The surface that this minibinder covers, on a DUF4902 domain-containing protein from Gammaproteobacteria, is made of strands and neighboring loops. It combines aromatic and aliphatic side chains with scattered charges and a serine-rich stretch.

Target sequence: MMNTLLQAVALLLPMKIERVFWDGNTLMLFSAGWSFRTESAWRVSKGGELLFACWDGDALDHVSELLGLSIVDVGWLIDAQPIDPFFKLSDGRVLNAFCSSSTEPWLMEFSDGAVYLGNT

Starting binder: NIKAEIYLILKNFLSSYFRKMKKKVKEKLLYVVKTEKDEEKVEKAARKAKYFFRVFDKLLELLDEFAQ

Modelled complex:
């Protein structure tokens, strides 16, 4: 049986963000049952308007605002193309990660050992 | 011995240049990510950036191999 990222996520929604990390290169979101990381470009928007993005000078301050929010939906930027995930958050924010890194586009791990990788 | 010294100078220069080019690719992508609302255009820019990152990373890898 082949599981897709969306199938794996559906079993865990809503997924609370319990820890965040941003060092200017890698964004990481963590919880006891799952983790997500990316070296790719990303942005956070709300209502179609940009709030902040990777490589902004104040991005770290804004990433900490994601603590305690829950991911309530996961999908793809372009429907039916499992390349660029979006994460809808419980306060209406949307995190988009774009597969732009040649080394670690994105990766999502689950506590049962399942791992899903962005295409290099 | 002189070959090794010339290689190190050239390697350092080219490595710095390729890293500078990667930074320019990042800056161009960031501009699109922050300003473009058309998701297909952002998708295309992200794929283009990935391609250039892969090219520059491969060039840097080849420079390291050249020093045998």

The binder's first helix lies against target Ala41, Trp55 and Asp56, and its connecting loop meets target Arg43 and Glu49. Its second helix runs past target Leu77, Asp84 and Phe98 to the serines at 100 to 102.

All structures and outcomes here are computed, and none comes from an experiment. Each variant is made from, and compared with, the best design so far, called the parent.

## Variant 1: L29M/K34Q

The predicted effect of L29M/K34Q on binding is strongly detrimental. Binder Leu29 rests against target Ala41 and Trp55, whereas methionine trades Trp55 for Ser100. Binder Lys34 lies along target Leu50 and Ala53 and forms a salt bridge with Asp56, but uncharged glutamine keeps only a hydrogen bond to Asp56. Either loss could be responsible.

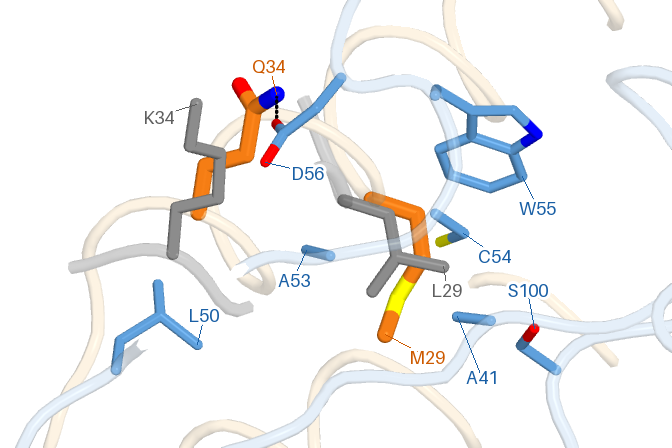
K34Q and L29M near target Ala41, Trp55 and Asp56, with old side chains gray, new ones orange and target residues blue. Here and below, any dashes link polar atoms that lie close in one sampled model; the description keeps to bonds found in a majority of the models.

## Variant 2: L30M/E43D

Introducing L30M/E43D leaves the predicted affinity about the same. Binder Met30 keeps leucine's contact with target Trp55 but not with Cys54. Binder Asp43 shifts from target Ile78 to Leu77, its negative charge still close to target Asp84. The salt bridge from binder Arg47 to Asp84 also disappears, without evident net cost.

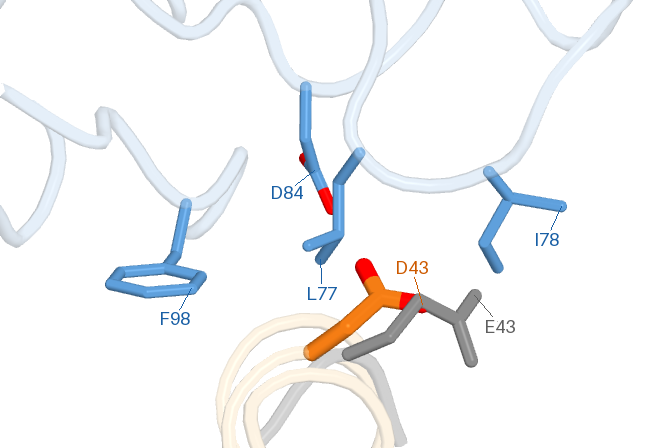
E43D beside target Leu77, Ile78, Asp84 and Phe98.

## Variant 3: K26I/V33Y

As far as modelled binding goes, K26I/V33Y is very damaging. In the parent, binder Lys26 leans on target Trp55, while binder Val33 sits against target Arg43 and Phe98 and hydrogen-bonds to Arg43 through its backbone. The variant cannot be placed reliably on the target. Tyrosine may be too large for valine's space, though K26I could contribute.

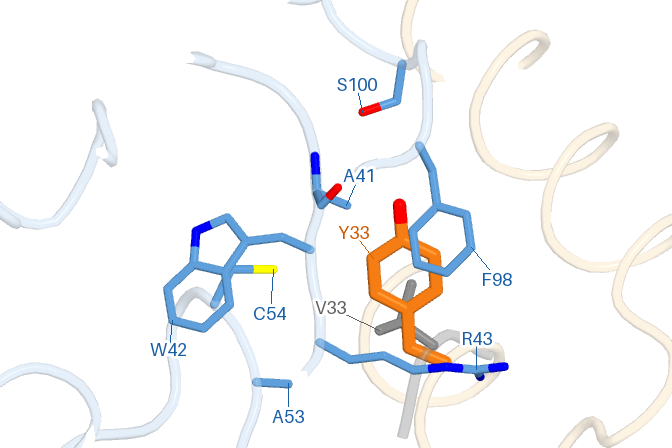
V33Y laid onto the parent's pose, near target Ala41, Arg43 and Phe98.

## Variant 4: E43Q/A46F

The computed effect of E43Q/A46F on binding is highly unfavorable. Glutamine removes a negative charge near target Asp84, while phenylalanine puts a large ring where the methyl group of binder Ala46 meets target Phe98. No dependable arrangement of the complex emerges, so crowding at position 46 is only an inference.

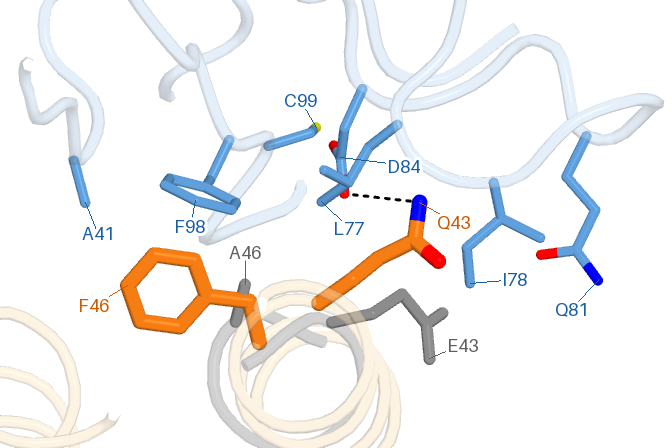
E43Q and A46F with target Ile78, Asp84 and Phe98.

## Variant 5: A46T/R47E

Introducing A46T/R47E sharply lowers the predicted affinity. Binder Thr46 still meets target Phe98 and adds Ser100. Binder Arg47 pairs with target Asp84 and hydrogen-bonds to the Cys99 backbone, whereas glutamate only grazes Cys99. Since variant 2 tolerates losing that salt bridge, the likelier causes are an added acid near Asp84, weaker contact with Cys99 or threonine's extra bulk.

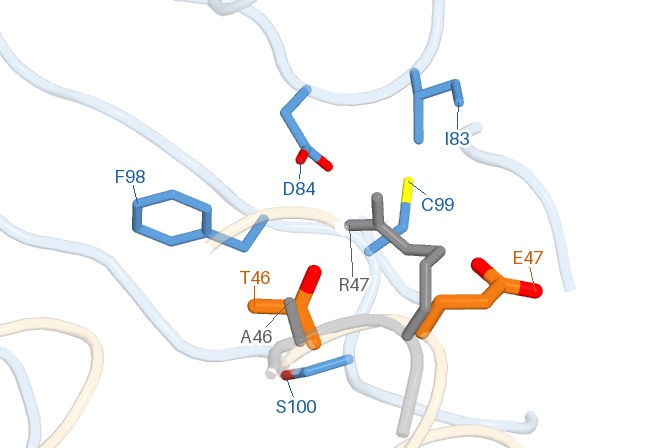
A46T and R47E near target Asp84, Phe98 and Cys99.

## Variant 6: A46I/K50R

For predicted binding, A46I/K50R is strongly detrimental. In the parent, binder Lys50 stretches along target residues 99 to 102 and hydrogen-bonds to the backbone of Asn119 and Thr120. Arginine preserves its charge, while isoleucine again enlarges the binder side chain facing target Phe98. That makes A46I the likelier cause, but the variant's placement is too uncertain to show contacts.

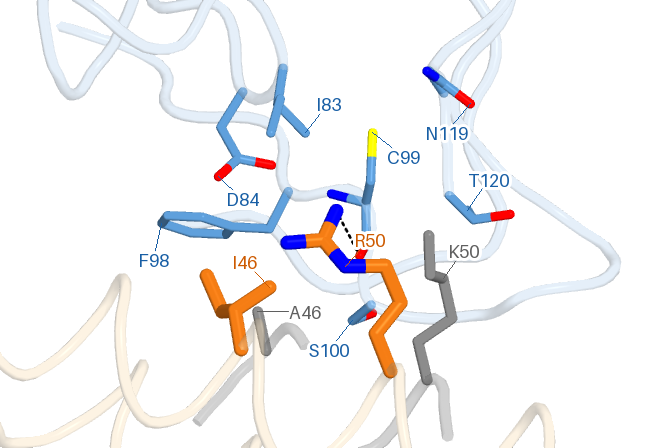
K50R and A46I with target Phe98, Ser100, Asn119 and Thr120.

## Variant 7: L30Y/K50R

The predicted effect of L30Y/K50R on binding is favorable. Binder Tyr30 lies against target Trp55, as leucine does, and adds a hydrogen bond to Asp56. A ring bearing a hydroxyl plausibly suits this pair of aromatic and acidic neighbors. Binder Arg50 keeps contact with target Ser100, Ser101 and the Asn119 backbone.

Neither mutation can take sole credit, although the tolerance of arginine here points further to A46I in variant 6. Both are carried forward in the new parent.

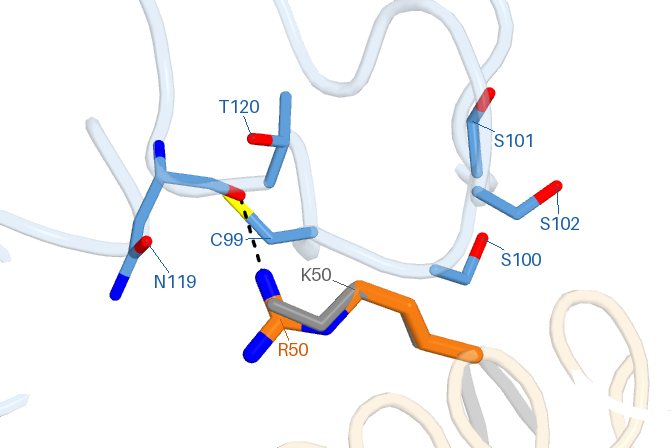
K50R beside target Ser100, Ser101, Asn119 and Thr120.

## Variant 8: E27K/K34R

Introducing E27K/K34R keeps the expected affinity near the parent's. Binder position 27 has no steady target contact with either charge. Binder Arg34 reproduces lysine's packing with target Leu50 and its salt bridge to Asp56, suggesting that either long, positive side chain serves. Binder Arg47 loses its bonds to target Asp84 and Cys99 without apparent penalty.

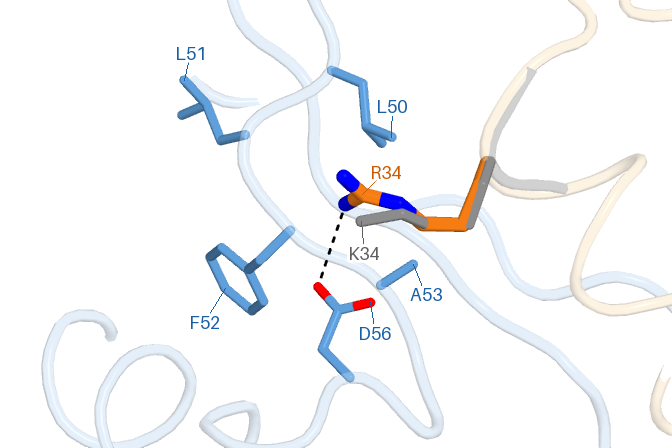
K34R near target Leu50, Ala53 and Asp56.

## Variant 9: E39A/A49D

As far as computed binding goes, E39A/A49D is severely detrimental. Binder position 39 still touches target Leu77, and position 49 still only brushes target Ser100, so the direct contacts explain little. Elsewhere, binder Ala46 leaves target Phe98, and binder Arg47 loses its bonds to Asp84 and Cys99. Aspartate is a poor helix former and costly to bury, so it may disturb the second helix.

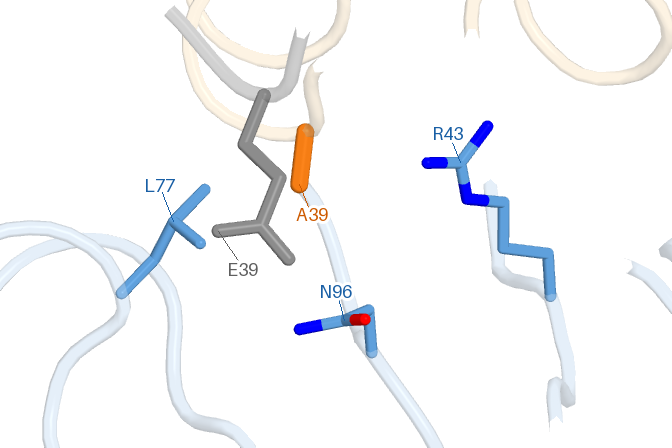
E39A with target Arg43, Leu77 and Asn96.

## Variant 10: L29I/V42P

The modelled effect of L29I/V42P on binding is a large loss. In the parent, binder Leu29 touches target Ala41 and binder Val42 touches target Phe98, but the variant has no trustworthy bound position. Proline lacks the backbone NH needed for helical hydrogen bonding and may distort the second helix. Isoleucine's branching near the backbone could also matter.

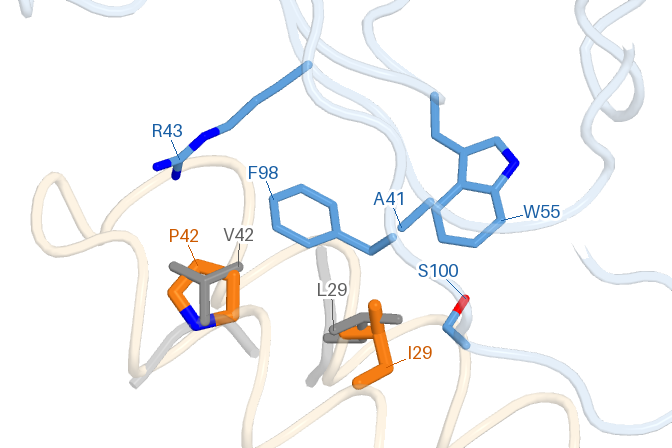
L29I and V42P near target Ala41, Trp55 and Phe98.

## Variant 11: K26T/D57T

Introducing K26T/D57T lowers the predicted affinity. Binder Thr26 still meets target Trp55, though it has less chain than lysine to lay across the ring. Binder Asp57 hydrogen-bonds to target Ser102, which threonine scarcely reaches, and binder Arg50 stops packing against target Ser101. A looser hold on the serine-rich loop may account for part of the decline.

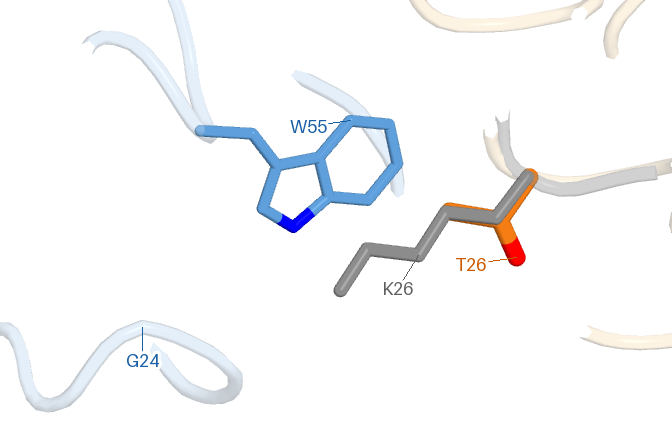
K26T beside target Gly24 and Trp55.

## Variant 12: E36D/E43A

For predicted binding, E36D/E43A is beneficial. Binder Asp36 keeps the loop's backbone hydrogen bond to target Arg43. Binder Glu43 packs against target Leu77 and Ile78 but holds its charge near Asp84, and alanine gives up most of that packing along with the charge. Meanwhile, binder Leu29 gains contact with target Trp55, binder Glu40 with target Ile78, and binder Arg50 with the target Ser101 backbone.

Relief of repulsion is a reasonable inference, consistent with the neutral result when E43D retains the charge. E43Q also removes it, but A46F may mask any benefit there. A contribution from E36D cannot be excluded, and both mutations pass into the new parent.

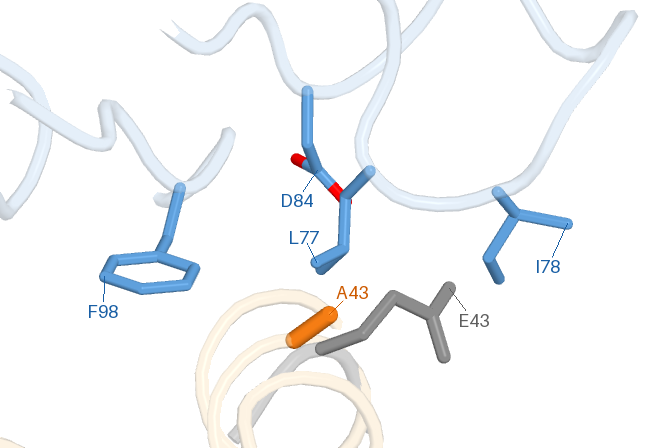
E43A among target Leu77, Ile78, Asp84 and Phe98.

## Variant 13: K34R/E39D

The computed effect of K34R/E39D on binding is neutral. Binder Arg34 again matches lysine's contacts with target Leu50 and Asp56. Binder Asp39 keeps target Leu77 and exchanges glutamate's contact with Phe98 for a salt bridge to target Arg43. A new ion pair need not bring a net gain, perhaps because both charges must shed water to form it.

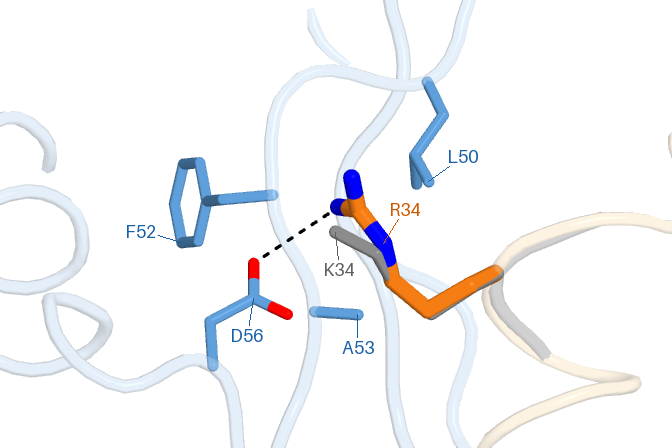
K34R with target Leu50, Phe52, Ala53 and Asp56.

## Variant 14: L29Y/R50Q

Introducing L29Y/R50Q greatly reduces the modelled affinity. Binder Tyr29 trades target Trp55 for Ser100, as methionine does in variant 1, and neighboring Tyr30 loses its hydrogen bond to target Asp56. Binder Gln50 still bonds to the target Ser101 backbone and adds Thr120, but lacks arginine's charge and its contacts with Thr103 and Pro105. Both helices are affected, so the blame cannot be divided.

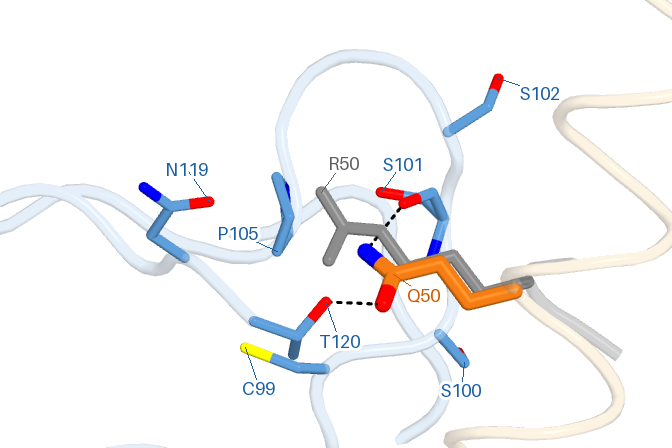
R50Q near target Ser100, Ser101, Pro105 and Thr120.

## Variant 15: K26D/Y30E

As far as predicted binding goes, K26D/Y30E is detrimental. Both new side chains still touch target Trp55, and binder Asp26 even hydrogen-bonds to it. However, the tyrosine's bond to target Asp56 is gone, as is the backbone bond from binder Asp36 to target Arg43. Added acids probably suit a patch containing Asp56 poorly.

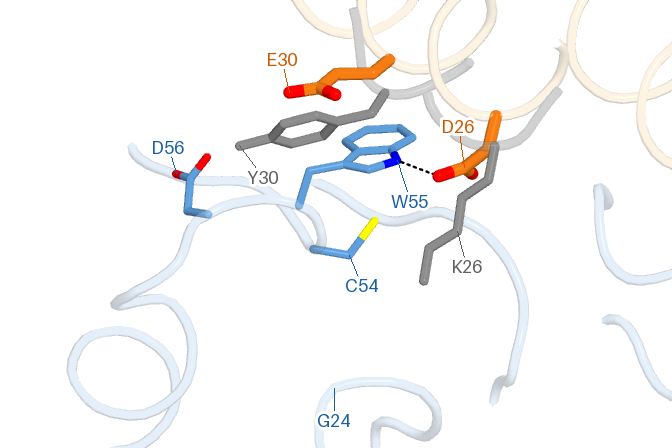
Y30E and K26D beside target Cys54, Trp55 and Asp56.

## Variant 16: V42F/R50V

The expected effect of V42F/R50V on binding is strongly unfavorable. Binder Phe42 keeps target Phe98 and also reaches target Arg43 and Leu77. Binder Val50 packs along the target's serines, but its side chain cannot donate arginine's hydrogen bonds. The cost may come from setting a nonpolar group against this polar loop, or from accommodating the ring at 42.

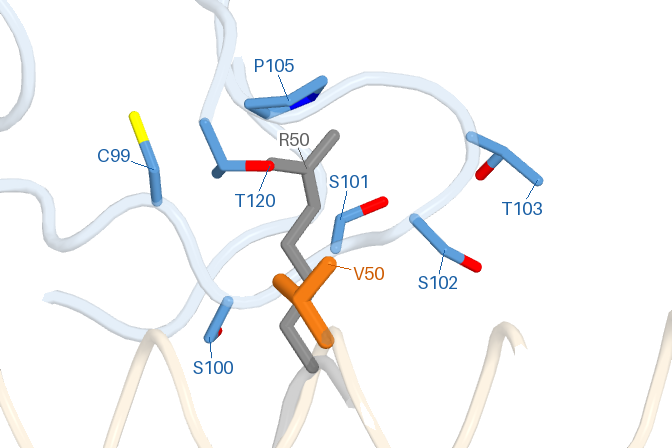
R50V with target Ser100, Ser101, Thr103 and Pro105.

## Variant 17: I6L/I9V

Introducing I6L/I9V leaves the predicted affinity essentially unchanged. Neither binder position makes lasting contact with the target, before or after these conservative mutations. Binder Arg50 nevertheless switches its backbone partners from target Ser101 and Thr103 to Asn119, as it does in variant 13, which suggests that it has several comparable arrangements.

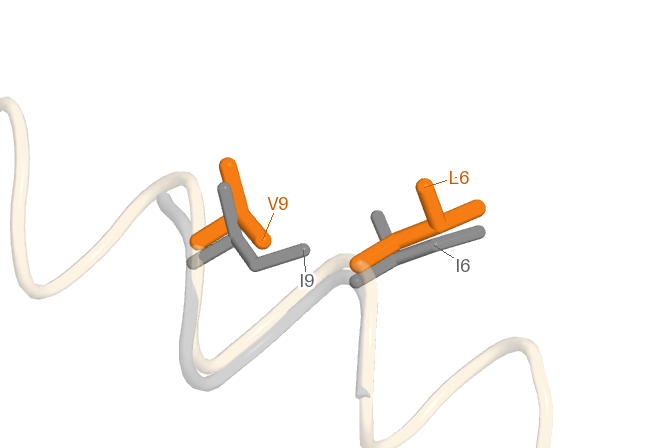
I6L and I9V, with no target residue close enough to be drawn.

## Variant 18: E39D/R54K

For modelled binding, E39D/R54K is neutral. Binder Asp39 again gives up target Phe98 and pairs with target Arg43. Binder Arg54 rests against target Ser102, whereas lysine makes only glancing contact. Either these changes matter little or they offset each other.

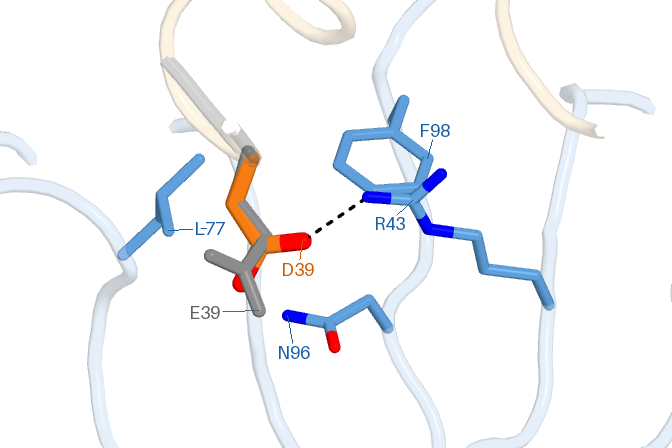
E39D near target Arg43, Leu77 and Phe98.

## Variant 19: A46L/D57L

The predicted effect of A46L/D57L on binding is severely detrimental. Binder Leu46 retains target Phe98 and Ser100 and extends to Ala41, while binder Leu29 loses Ala41 and binder Lys26 loses target Trp55. This looks like a larger side chain displacing the first helix. Binder Leu57 also forfeits aspartate's hydrogen bond to target Ser102, so both mutations may contribute.

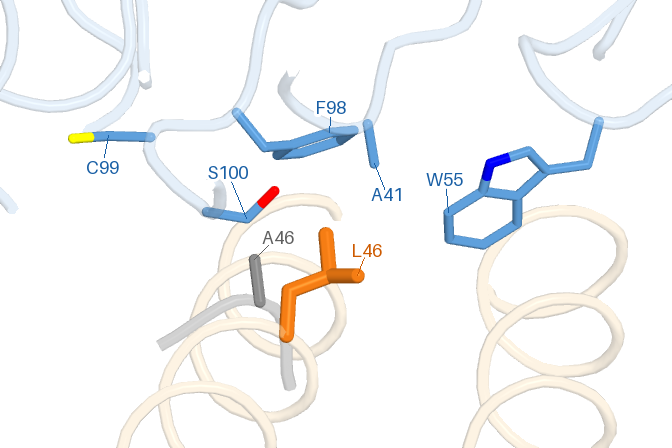
A46L among target Ala41, Trp55, Phe98 and Ser100.

## What this target wants

The best design is variant 12, which carries L30Y/E36D/E43A/K50R and is predicted to bind far better than the starting binder, with a confidently modelled interface.

Final binder: NIKAEIYLILKNFLSSYFRKMKKKVKEKLYYVVKTDKDEEKVAKAARKARYFFRVFDKLLELLDEFAQ

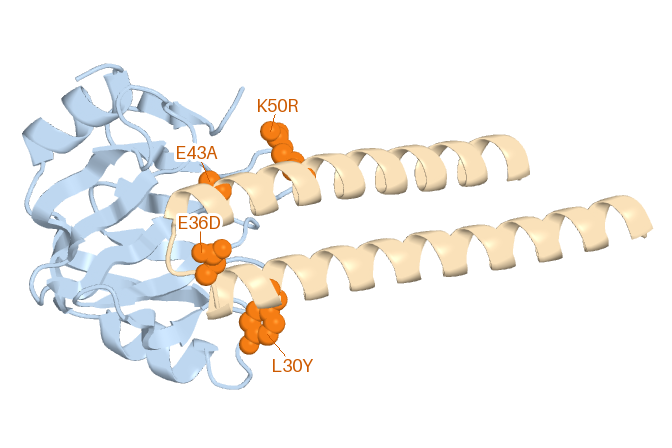
The final complex, with the target pale blue, the binder pale orange and side chains that differ from the start as orange spheres.

Because the mutations come in pairs, preferences at single positions remain inferences. On the binder's first helix, the predictions favor Lys26, Leu29 and Tyr30 around target Trp55, with the tyrosine also bonding to Asp56. They accept lysine or arginine at 34 to pair with that acid. Compact binder Val33 and loop residue Asp36 hold target Arg43 through backbone hydrogen bonds, and binder Lys37 pairs with target Glu49.

On the second helix, they favor valine at 42 and alanine at 46 against target Phe98. Near target Asp84, they prefer a small, uncharged residue at binder position 43 and arginine at 47, although its salt bridge appears dispensable. The target's serine-rich loop is best served by polar partners: a long, positive hydrogen-bond donor such as binder Arg50, and an acceptor such as binder Asp57.

The predictions disfavor designs that enlarge binder Ala46, replace Leu29, put aromatic rings at 33 or 42, or put proline at 42. They also weigh against new acids at 26, 30, 47 or 49, and against giving up the charged, hydrogen-bonding side chains at 50 and 57.